Changing a nanobody against a SnoaL-like polyketide cyclase, residue by residue

The target is a bacterial SnoaL-like polyketide cyclase, a member of a family best known for enzymes that close rings during the synthesis of polyketide natural products. The sequence used may be one domain of the protein.

Target sequence: MSAFQNATEFFHACESGRGWEACRGFAEHDAGFDSQATALTDISTLEAYTHWMHDIIHGPLSGSQYELNEATYDNENNTAIFFGTFFGVHSGEGGPIAPTGKKCASHYVYVMRLSDEGKITHMTKIWNDGWALAELGWV

The binder is a nanobody, a single antibody domain that usually makes most of its contacts through three loops, CDR1, CDR2 and CDR3. Its residues are numbered here simply in order along the chain, not by an antibody numbering scheme.

Starting binder sequence: DVQLQASGGGSVQAGGSLRLSCVASQNLSSFFSVGWYRQVPGSQRERVALIGGSYTEYAGSVEGRFTISRDNAKNSIYLQMNNLKPEDSAVYYCRAFFVEEYWGQGTQVTVSS

Co-folded model of the target and the binder:
Amino acid sequence: MSAFQNATEFFHACESGRGWEACRGFAEHDAGFDSQATALTDISTLEAYTHWMHDIIHGPLSGSQYELNEATYDNENNTAIFFGTFFGVHSGEGGPIAPTGKKCASHYVYVMRLSDEGKITHMTKIWNDGWALAELGWV
Amino acid sequence: DVQLQASGGGSVQAGGSLRLSCVASQNLSSFFSVGWYRQVPGSQRERVALIGGSYTEYAGSVEGRFTISRDNAKNSIYLQMNNLKPEDSAVYYCRAFFVEEYWGQGTQVTVSS
């Protein structure tokens, strides 16, 4: 499986909320994570991020969907870039407030660095969390 | 507004154990990132342990010795501190975070050799 195919499989497993066990085969065990989005500033590992996605999809935003809008791979730098849209619906418990039924359509970008063996070593998320959280009424 | 109250600090000999508790004034959903930080005078606060909904992270210096847990029914966060060393001496603060951060009052931990 190519590095790009490996990264694409990770993207779908992560965005489906399948958690780290479904994602770990595509990544280094100690893969890093970062984002400038305020909601994600405490998360520093890819594993922790996949748990965060699992928790939000199976809790407050249950019934949400996603779309992969664009994907590309930079062979020179072993880097995959994914532009996606998350269609959130606040239908579940576990959020900052009781369920409201509000929806959001939130753009994001994943930048994934891969090893020569095709495993993810780091992911950066570019995300306007302020927009998404406001649409959901969480802020 | 979330208010946090930390307790459980004290003096202990090296090798001993302490359990810190932090009670929140309201229910903290599992979506909040909650954790313990410590500070020695003249230094910046450093993260000791973090617990999210279904994940934990520890500073390397405490891994294997400290365990963070949360009891959402009691609005409480705990830090079990085993095999304490003099370098663990610090003021310990609990923190809760979702978009904004909230800090508890510190509780002093002193470990004598």

The site on the target mixes helix and loop. One part is polar and acidic, with D42 in a loop and E47 and D55 in helices. Another is greasier, with I56, P60, P96 and W138 close to one another, and L133 and V139 offer further nonpolar surface. In the starting design, the binder's S29, F31 and S33 reach the target from CDR1, with F31 resting on the target's W52, I56 and W138. From CDR2, the binder's S54 hydrogen-bonds to the target's D55 and Y55 lies against the target's I43, A48 and H51. From CDR3, the binder's R95 forms a salt bridge with the target's D42, while F97, F98 and V99 touch T38, P96, W138 and V139.

Every pose, contact and effect on binding described below was computed by a model that predicts structures and judges their interfaces; nothing was measured. Each candidate was compared with the running best, which at first was the starting design.

The first candidate was F97Y, in CDR3. In the F97Y variant, the interaction with the target was predicted to be preserved, and the running best stayed as it was. The binder's F97 had rested against the target's T38. Y97 kept that contact and added a hydrogen bond from its side chain to the backbone of T38. Tyrosine is essentially phenylalanine with a hydroxyl group, so the ring could probably stay in place, and the extra hydrogen bond brought no predicted gain.

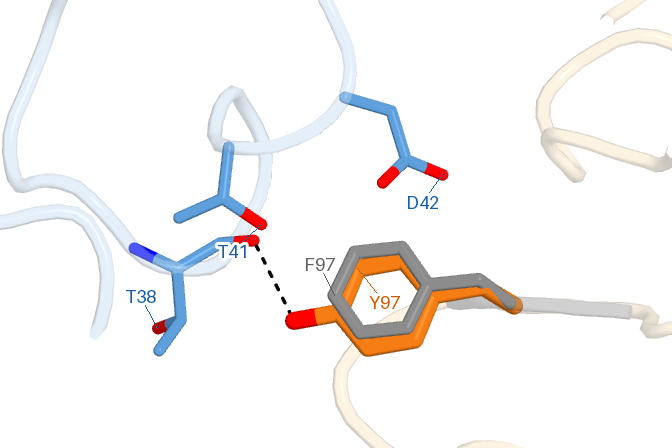
F97Y in close-up, with the old side chain in gray, the new one in orange and the target's T38, T41 and D42 in blue. Only one of the repeated predictions is pictured each time, with dashes for its possible hydrogen bonds; the discussion ignores those that don't recur across predictions.

Next came F31L, in CDR1. What was modeled in this case was F31L, and it appeared to enhance predicted binding to the target, so it was carried forward as the new running best. The binder's F31 had lain against the target's W52, I56 and W138. L31 kept I56 and W138, gave up W52 and picked up P60. Both side chains are nonpolar, so the character of the contact was unchanged; the smaller leucine may simply suit this greasy patch better.

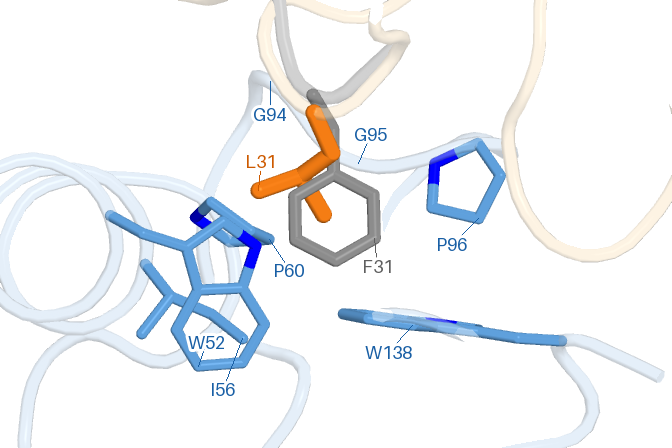
F31L in close-up, beside the target's W52, I56, P60, G94, G95, P96 and W138.

The following candidate was S54R, in CDR2. Mutant S54R: predicted target binding diminished, and the running best was kept. The binder's S54 had made two hydrogen bonds to the target's D55, one from its backbone and one from its side chain. R54 made neither and lay against the target's H51 instead. Arginine's positive charge might have been expected to suit an acidic partner, but no salt bridge to D55 appeared. The loss of both hydrogen bonds is the likeliest reason for the result.

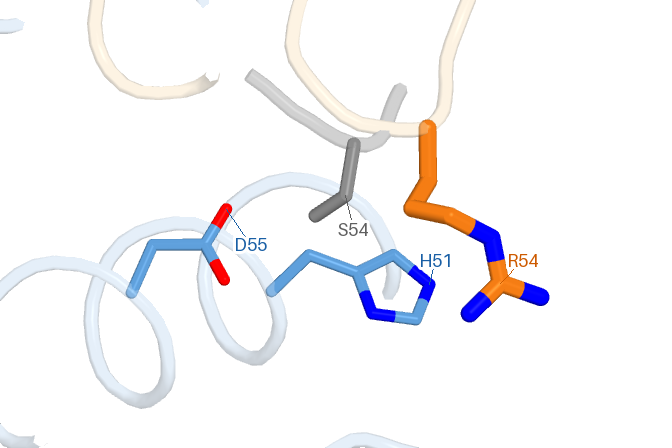
S54R in close-up, with the target's H51 and D55.

R95M, in CDR3, was tried next. With R95M made, the binder was predicted to bind the target far worse, and the change was dropped. The binder's R95 had held the target's D42 in a salt bridge, whereas M95 had no steady contact with the target at all. The whole pose shifted too: the binder's S29 and S30 found new contacts with the target's D55, while L31 lost W138. Methionine has no charge to offer an aspartate, so the loss of the salt bridge probably weighed heavily.

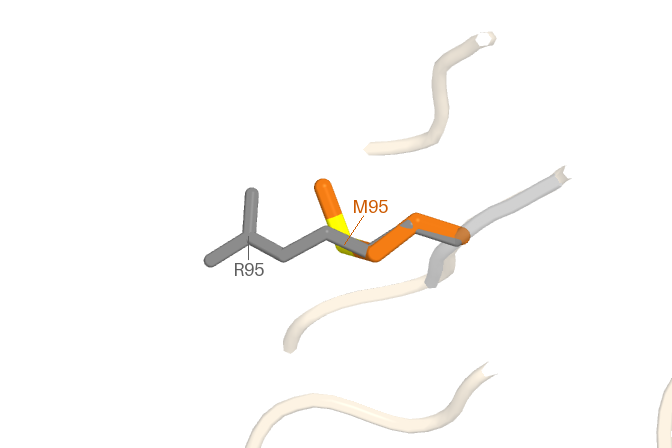
R95M in close-up, with the old binder laid onto the new pose and no target residue near enough to be drawn.

Then came S30I, in CDR1. In terms of binding the target, S30I was predicted to make the binder superior to the running best, and it was carried forward. The binder's S30 had made only slight contact with the target's G94. I30 lay against D55, P60 and G94, and its backbone formed a hydrogen bond with the backbone of G94. Next to it, the binder's L31 gained P96, while S29 lost its hydrogen bond to the backbone of G94. A larger nonpolar side chain probably helped by covering surface that serine left largely open.

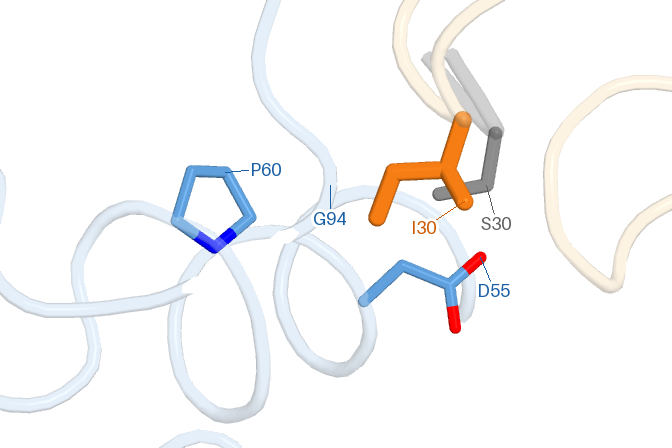
S30I in close-up, with the target's D55, P60 and G94.

The next candidate was V99L, in CDR3. In the V99L variant, the interaction with the target was predicted to be strengthened, and it became the running best. The binder's V99 had rested on the target's V139; L99 reached T38, A39 and L133 instead. There were losses elsewhere, including the contact between the binder's Y55 and the target's W52 and a hydrogen bond from the binder's E57 to the backbone of S44. The binder's F97 moved from T38 to T41. Leucine is slightly larger than valine and just as nonpolar, which may have let it cover more of the target here.

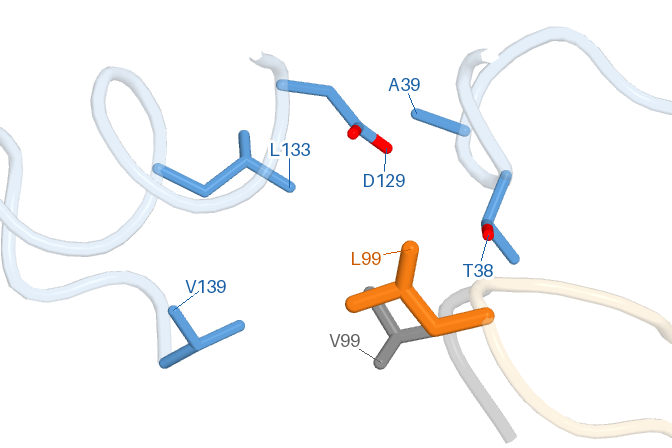
V99L in close-up, with the target's T38, A39, D129, L133 and V139.

G53K, in CDR2, followed. What was modeled in this case was G53K, and it appeared to impair predicted binding to the target by a wide margin, so the running best stood. The binder's G53 had barely met the target's D55, and K53 lay against it more fully. Hydrogen bonds also appeared from the binder's R47 and E57 to the backbones of the target's D42 and S44, while F97 lost T41. On paper that is mostly gain, so the contacts do not explain so large a predicted loss.

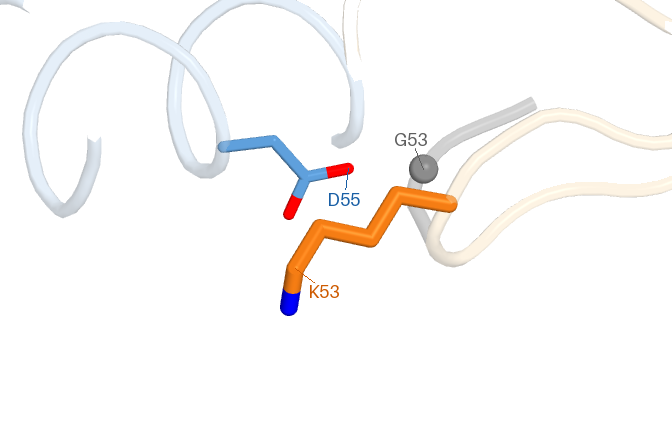
G53K in close-up, with the target's D55.

Next was L31N, back in CDR1. Mutant L31N: predicted target binding diminished, and the change was not kept. The binder's L31 had touched the target's I56, P96 and W138; N31 kept only W138. The binder's E57 gained hydrogen bonds to the backbones of the target's S44 and T45, but they did not rescue the prediction. Asparagine is polar, and probably a poor match for a patch built from isoleucine, proline and tryptophan.

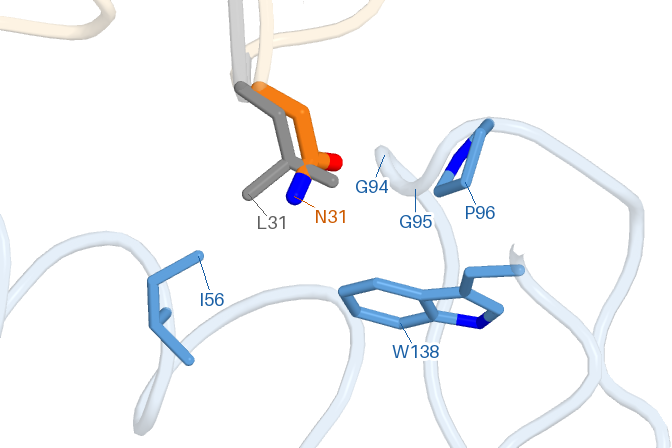
L31N in close-up, beside the target's I56, G94, G95, P96 and W138.

The same position was then changed to phenylalanine, L31F. With L31F made, the binder was predicted to bind the target worse, and L31 stayed. F31 touched more of the target than L31 did, adding W52, P60 and G95 to the I56, P96 and W138 already met. The contact list therefore does not explain the result, although it agrees with the earlier comparison, in which leucine was also favored over phenylalanine here.

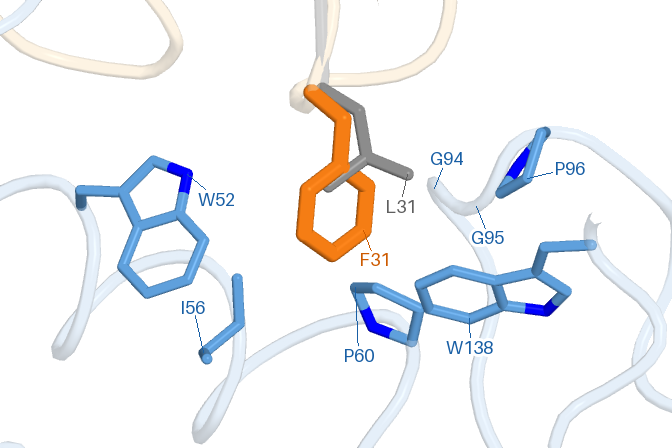
L31F in close-up, with the target's W52, I56, P60, G94, G95, P96 and W138.

G52M, in CDR2, came next. In terms of binding the target, G52M was predicted to make the binder superior to the running best, and it was carried forward. The binder's G52 had no steady contact with the target, while M52 lay against the target's I43. The binder's Y55 also gained E47, and L50 lost D42. Glycine has no side chain to offer, so the likely benefit is a new nonpolar contact with the isoleucine.

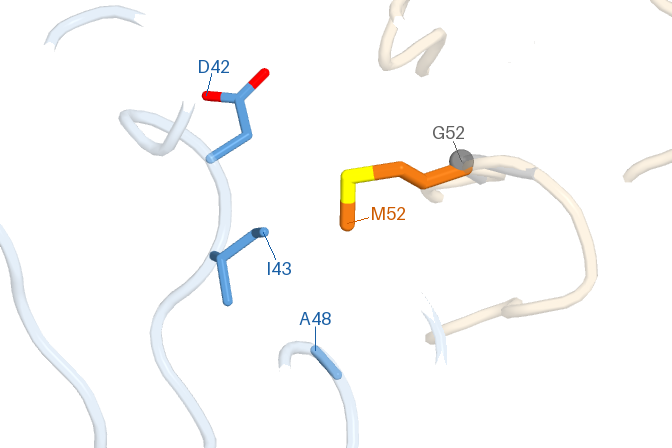
G52M in close-up, with the target's D42, I43 and A48.

The next candidate was R95Y, in CDR3. In the R95Y variant, the interaction with the target was predicted to be preserved, and the running best stayed. The salt bridge from the binder's R95 to the target's D42 gave way to a hydrogen bond and close contact from Y95. The binder's R47 now formed its own salt bridge with D42, and L50 and M52 also touched it, while L31 lost I56. Unlike methionine, tyrosine can hydrogen-bond to an aspartate, which may be why this change was tolerated.

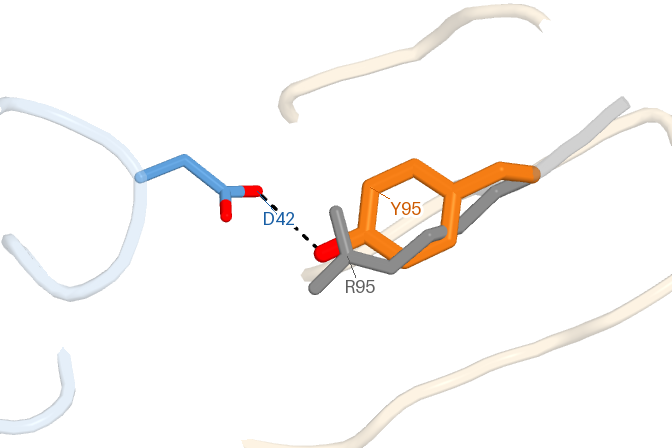
R95Y in close-up, with the target's D42.

F97N, also in CDR3, was next. What was modeled in this case was F97N, and it appeared to leave predicted binding to the target unaffected, so nothing was carried forward. The binder's F97 had rested on the target's T41; N97 gave that up for a hydrogen bond to D42. One polar contact seems to have stood in for one greasy one, with no net advantage.

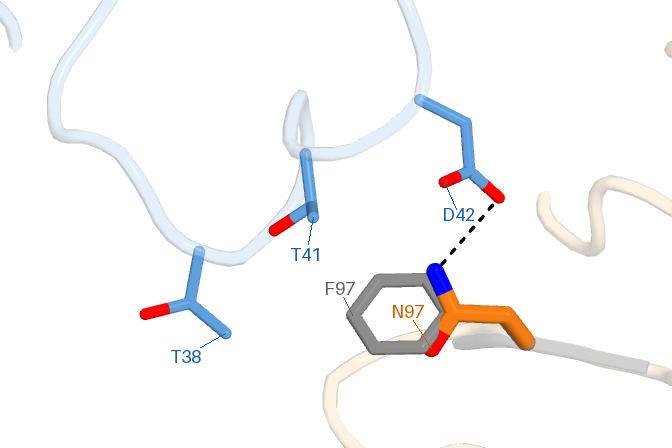
F97N in close-up, with the target's T38, T41 and D42.

Then came S33K, in CDR1. Mutant S33K: predicted target binding diminished, and S33 was kept. The binder's S33 had both hydrogen-bonded to the target's D42 and lain against it. K33 lost D42 and hydrogen-bonded instead to the backbone of A39. The binder's M52 gained A48 and W52, without making up the difference. Lysine carries a charge opposite to aspartate's, yet no salt bridge formed; the longer side chain may not suit the place that the small serine fills.

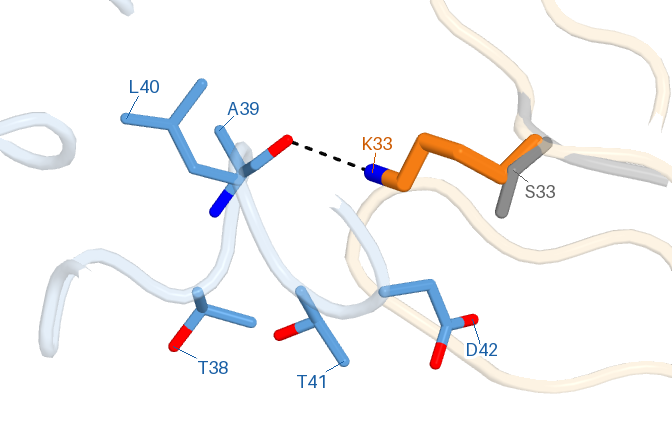
S33K in close-up, with the target's T38, A39, L40, T41 and D42.

F97H returned to CDR3. With F97H made, the binder was predicted to bind the target worse, and F97 stayed. H97 left the target's T41, hydrogen-bonded to D42 and lay against it. N97 had made a similar hydrogen bond without any predicted loss, so the contacts do not show why histidine fared worse.

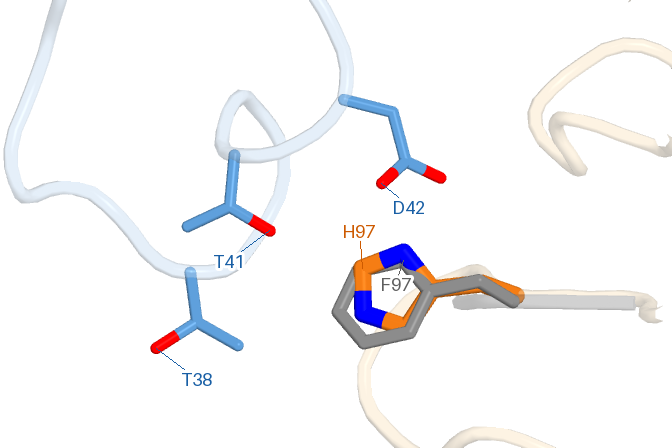
F97H in close-up, with the target's T38, T41 and D42.

The next candidate was L99D, again in CDR3. In terms of binding the target, L99D was predicted to make the binder inferior to the running best, and it was set aside. The binder's L99 had covered the target's T38, A39 and L133, while D99 touched only V139. The binder's R47 gained a salt bridge with the target's D42, but I30 lost I56. A charged side chain is probably a poor replacement for a greasy one against this largely nonpolar surface.

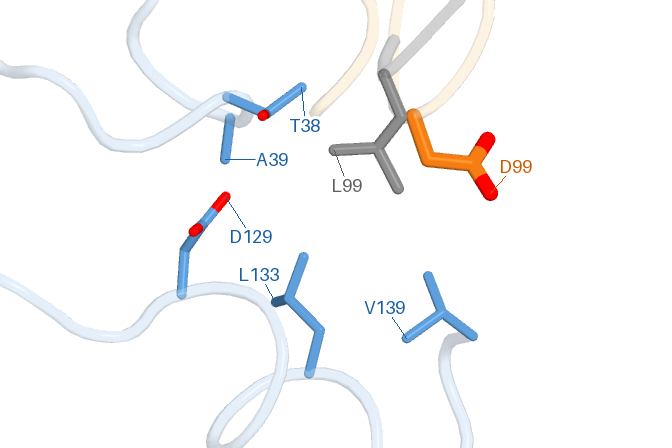
L99D in close-up, with the target's T38, A39, D129, L133 and V139.

That was the last candidate. The overall best is the design that carries S30I, F31L, G52M and V99L together, and it is predicted to bind far better than the starting design, with a confidently modeled interface.

Final binder sequence: DVQLQASGGGSVQAGGSLRLSCVASQNLSILFSVGWYRQVPGSQRERVALIMGSYTEYAGSVEGRFTISRDNAKNSIYLQMNNLKPEDSAVYYCRAFFLEEYWGQGTQVTVSS

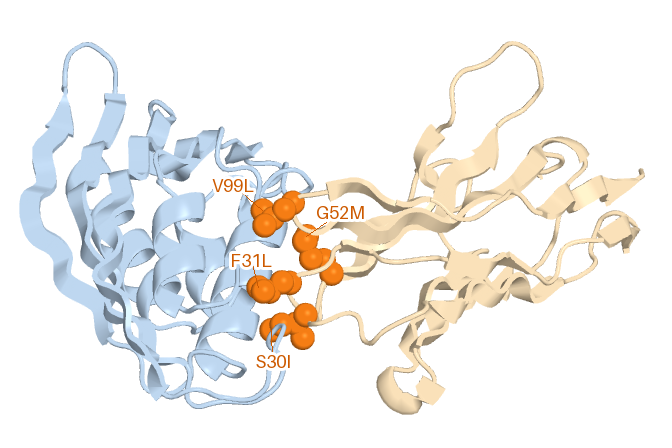
The whole final complex, with the target in pale blue, the binder in pale orange and the side chains that differ from the start shown as orange spheres.

Taken together, the predictions favor a binder that matches each part of this site in kind. At the greasy patch around the target's I56, P60, P96 and W138, they favor isoleucine at binder position 30 and leucine at 31, where phenylalanine and asparagine both did worse. At position 99, near the target's A39 and L133, they favor leucine over valine, and aspartate is best avoided. At position 52, methionine gains the target's I43, which glycine could not reach.

The target's D42 calls for a partner that can answer its charge or hydrogen-bond to it. Arginine and tyrosine both served at position 95, while methionine did not. Positive charge alone is not enough, though: at position 33 the small serine was favored over lysine. Near the target's D55, serine at position 54 is worth keeping for its two hydrogen bonds, and arginine there lost them. Glycine at position 53 should also stay, since lysine was predicted to be very costly, for reasons the contacts do not reveal. Position 97 is more forgiving: phenylalanine, tyrosine and asparagine came out about level, and only histidine fell behind.

The broader lesson is that a longer list of contacts did not reliably mean a better prediction. What the predictions favor is nonpolar side chains of fitting size on the greasy surface, and the hydrogen bonds and salt bridge to D42 and D55 left intact.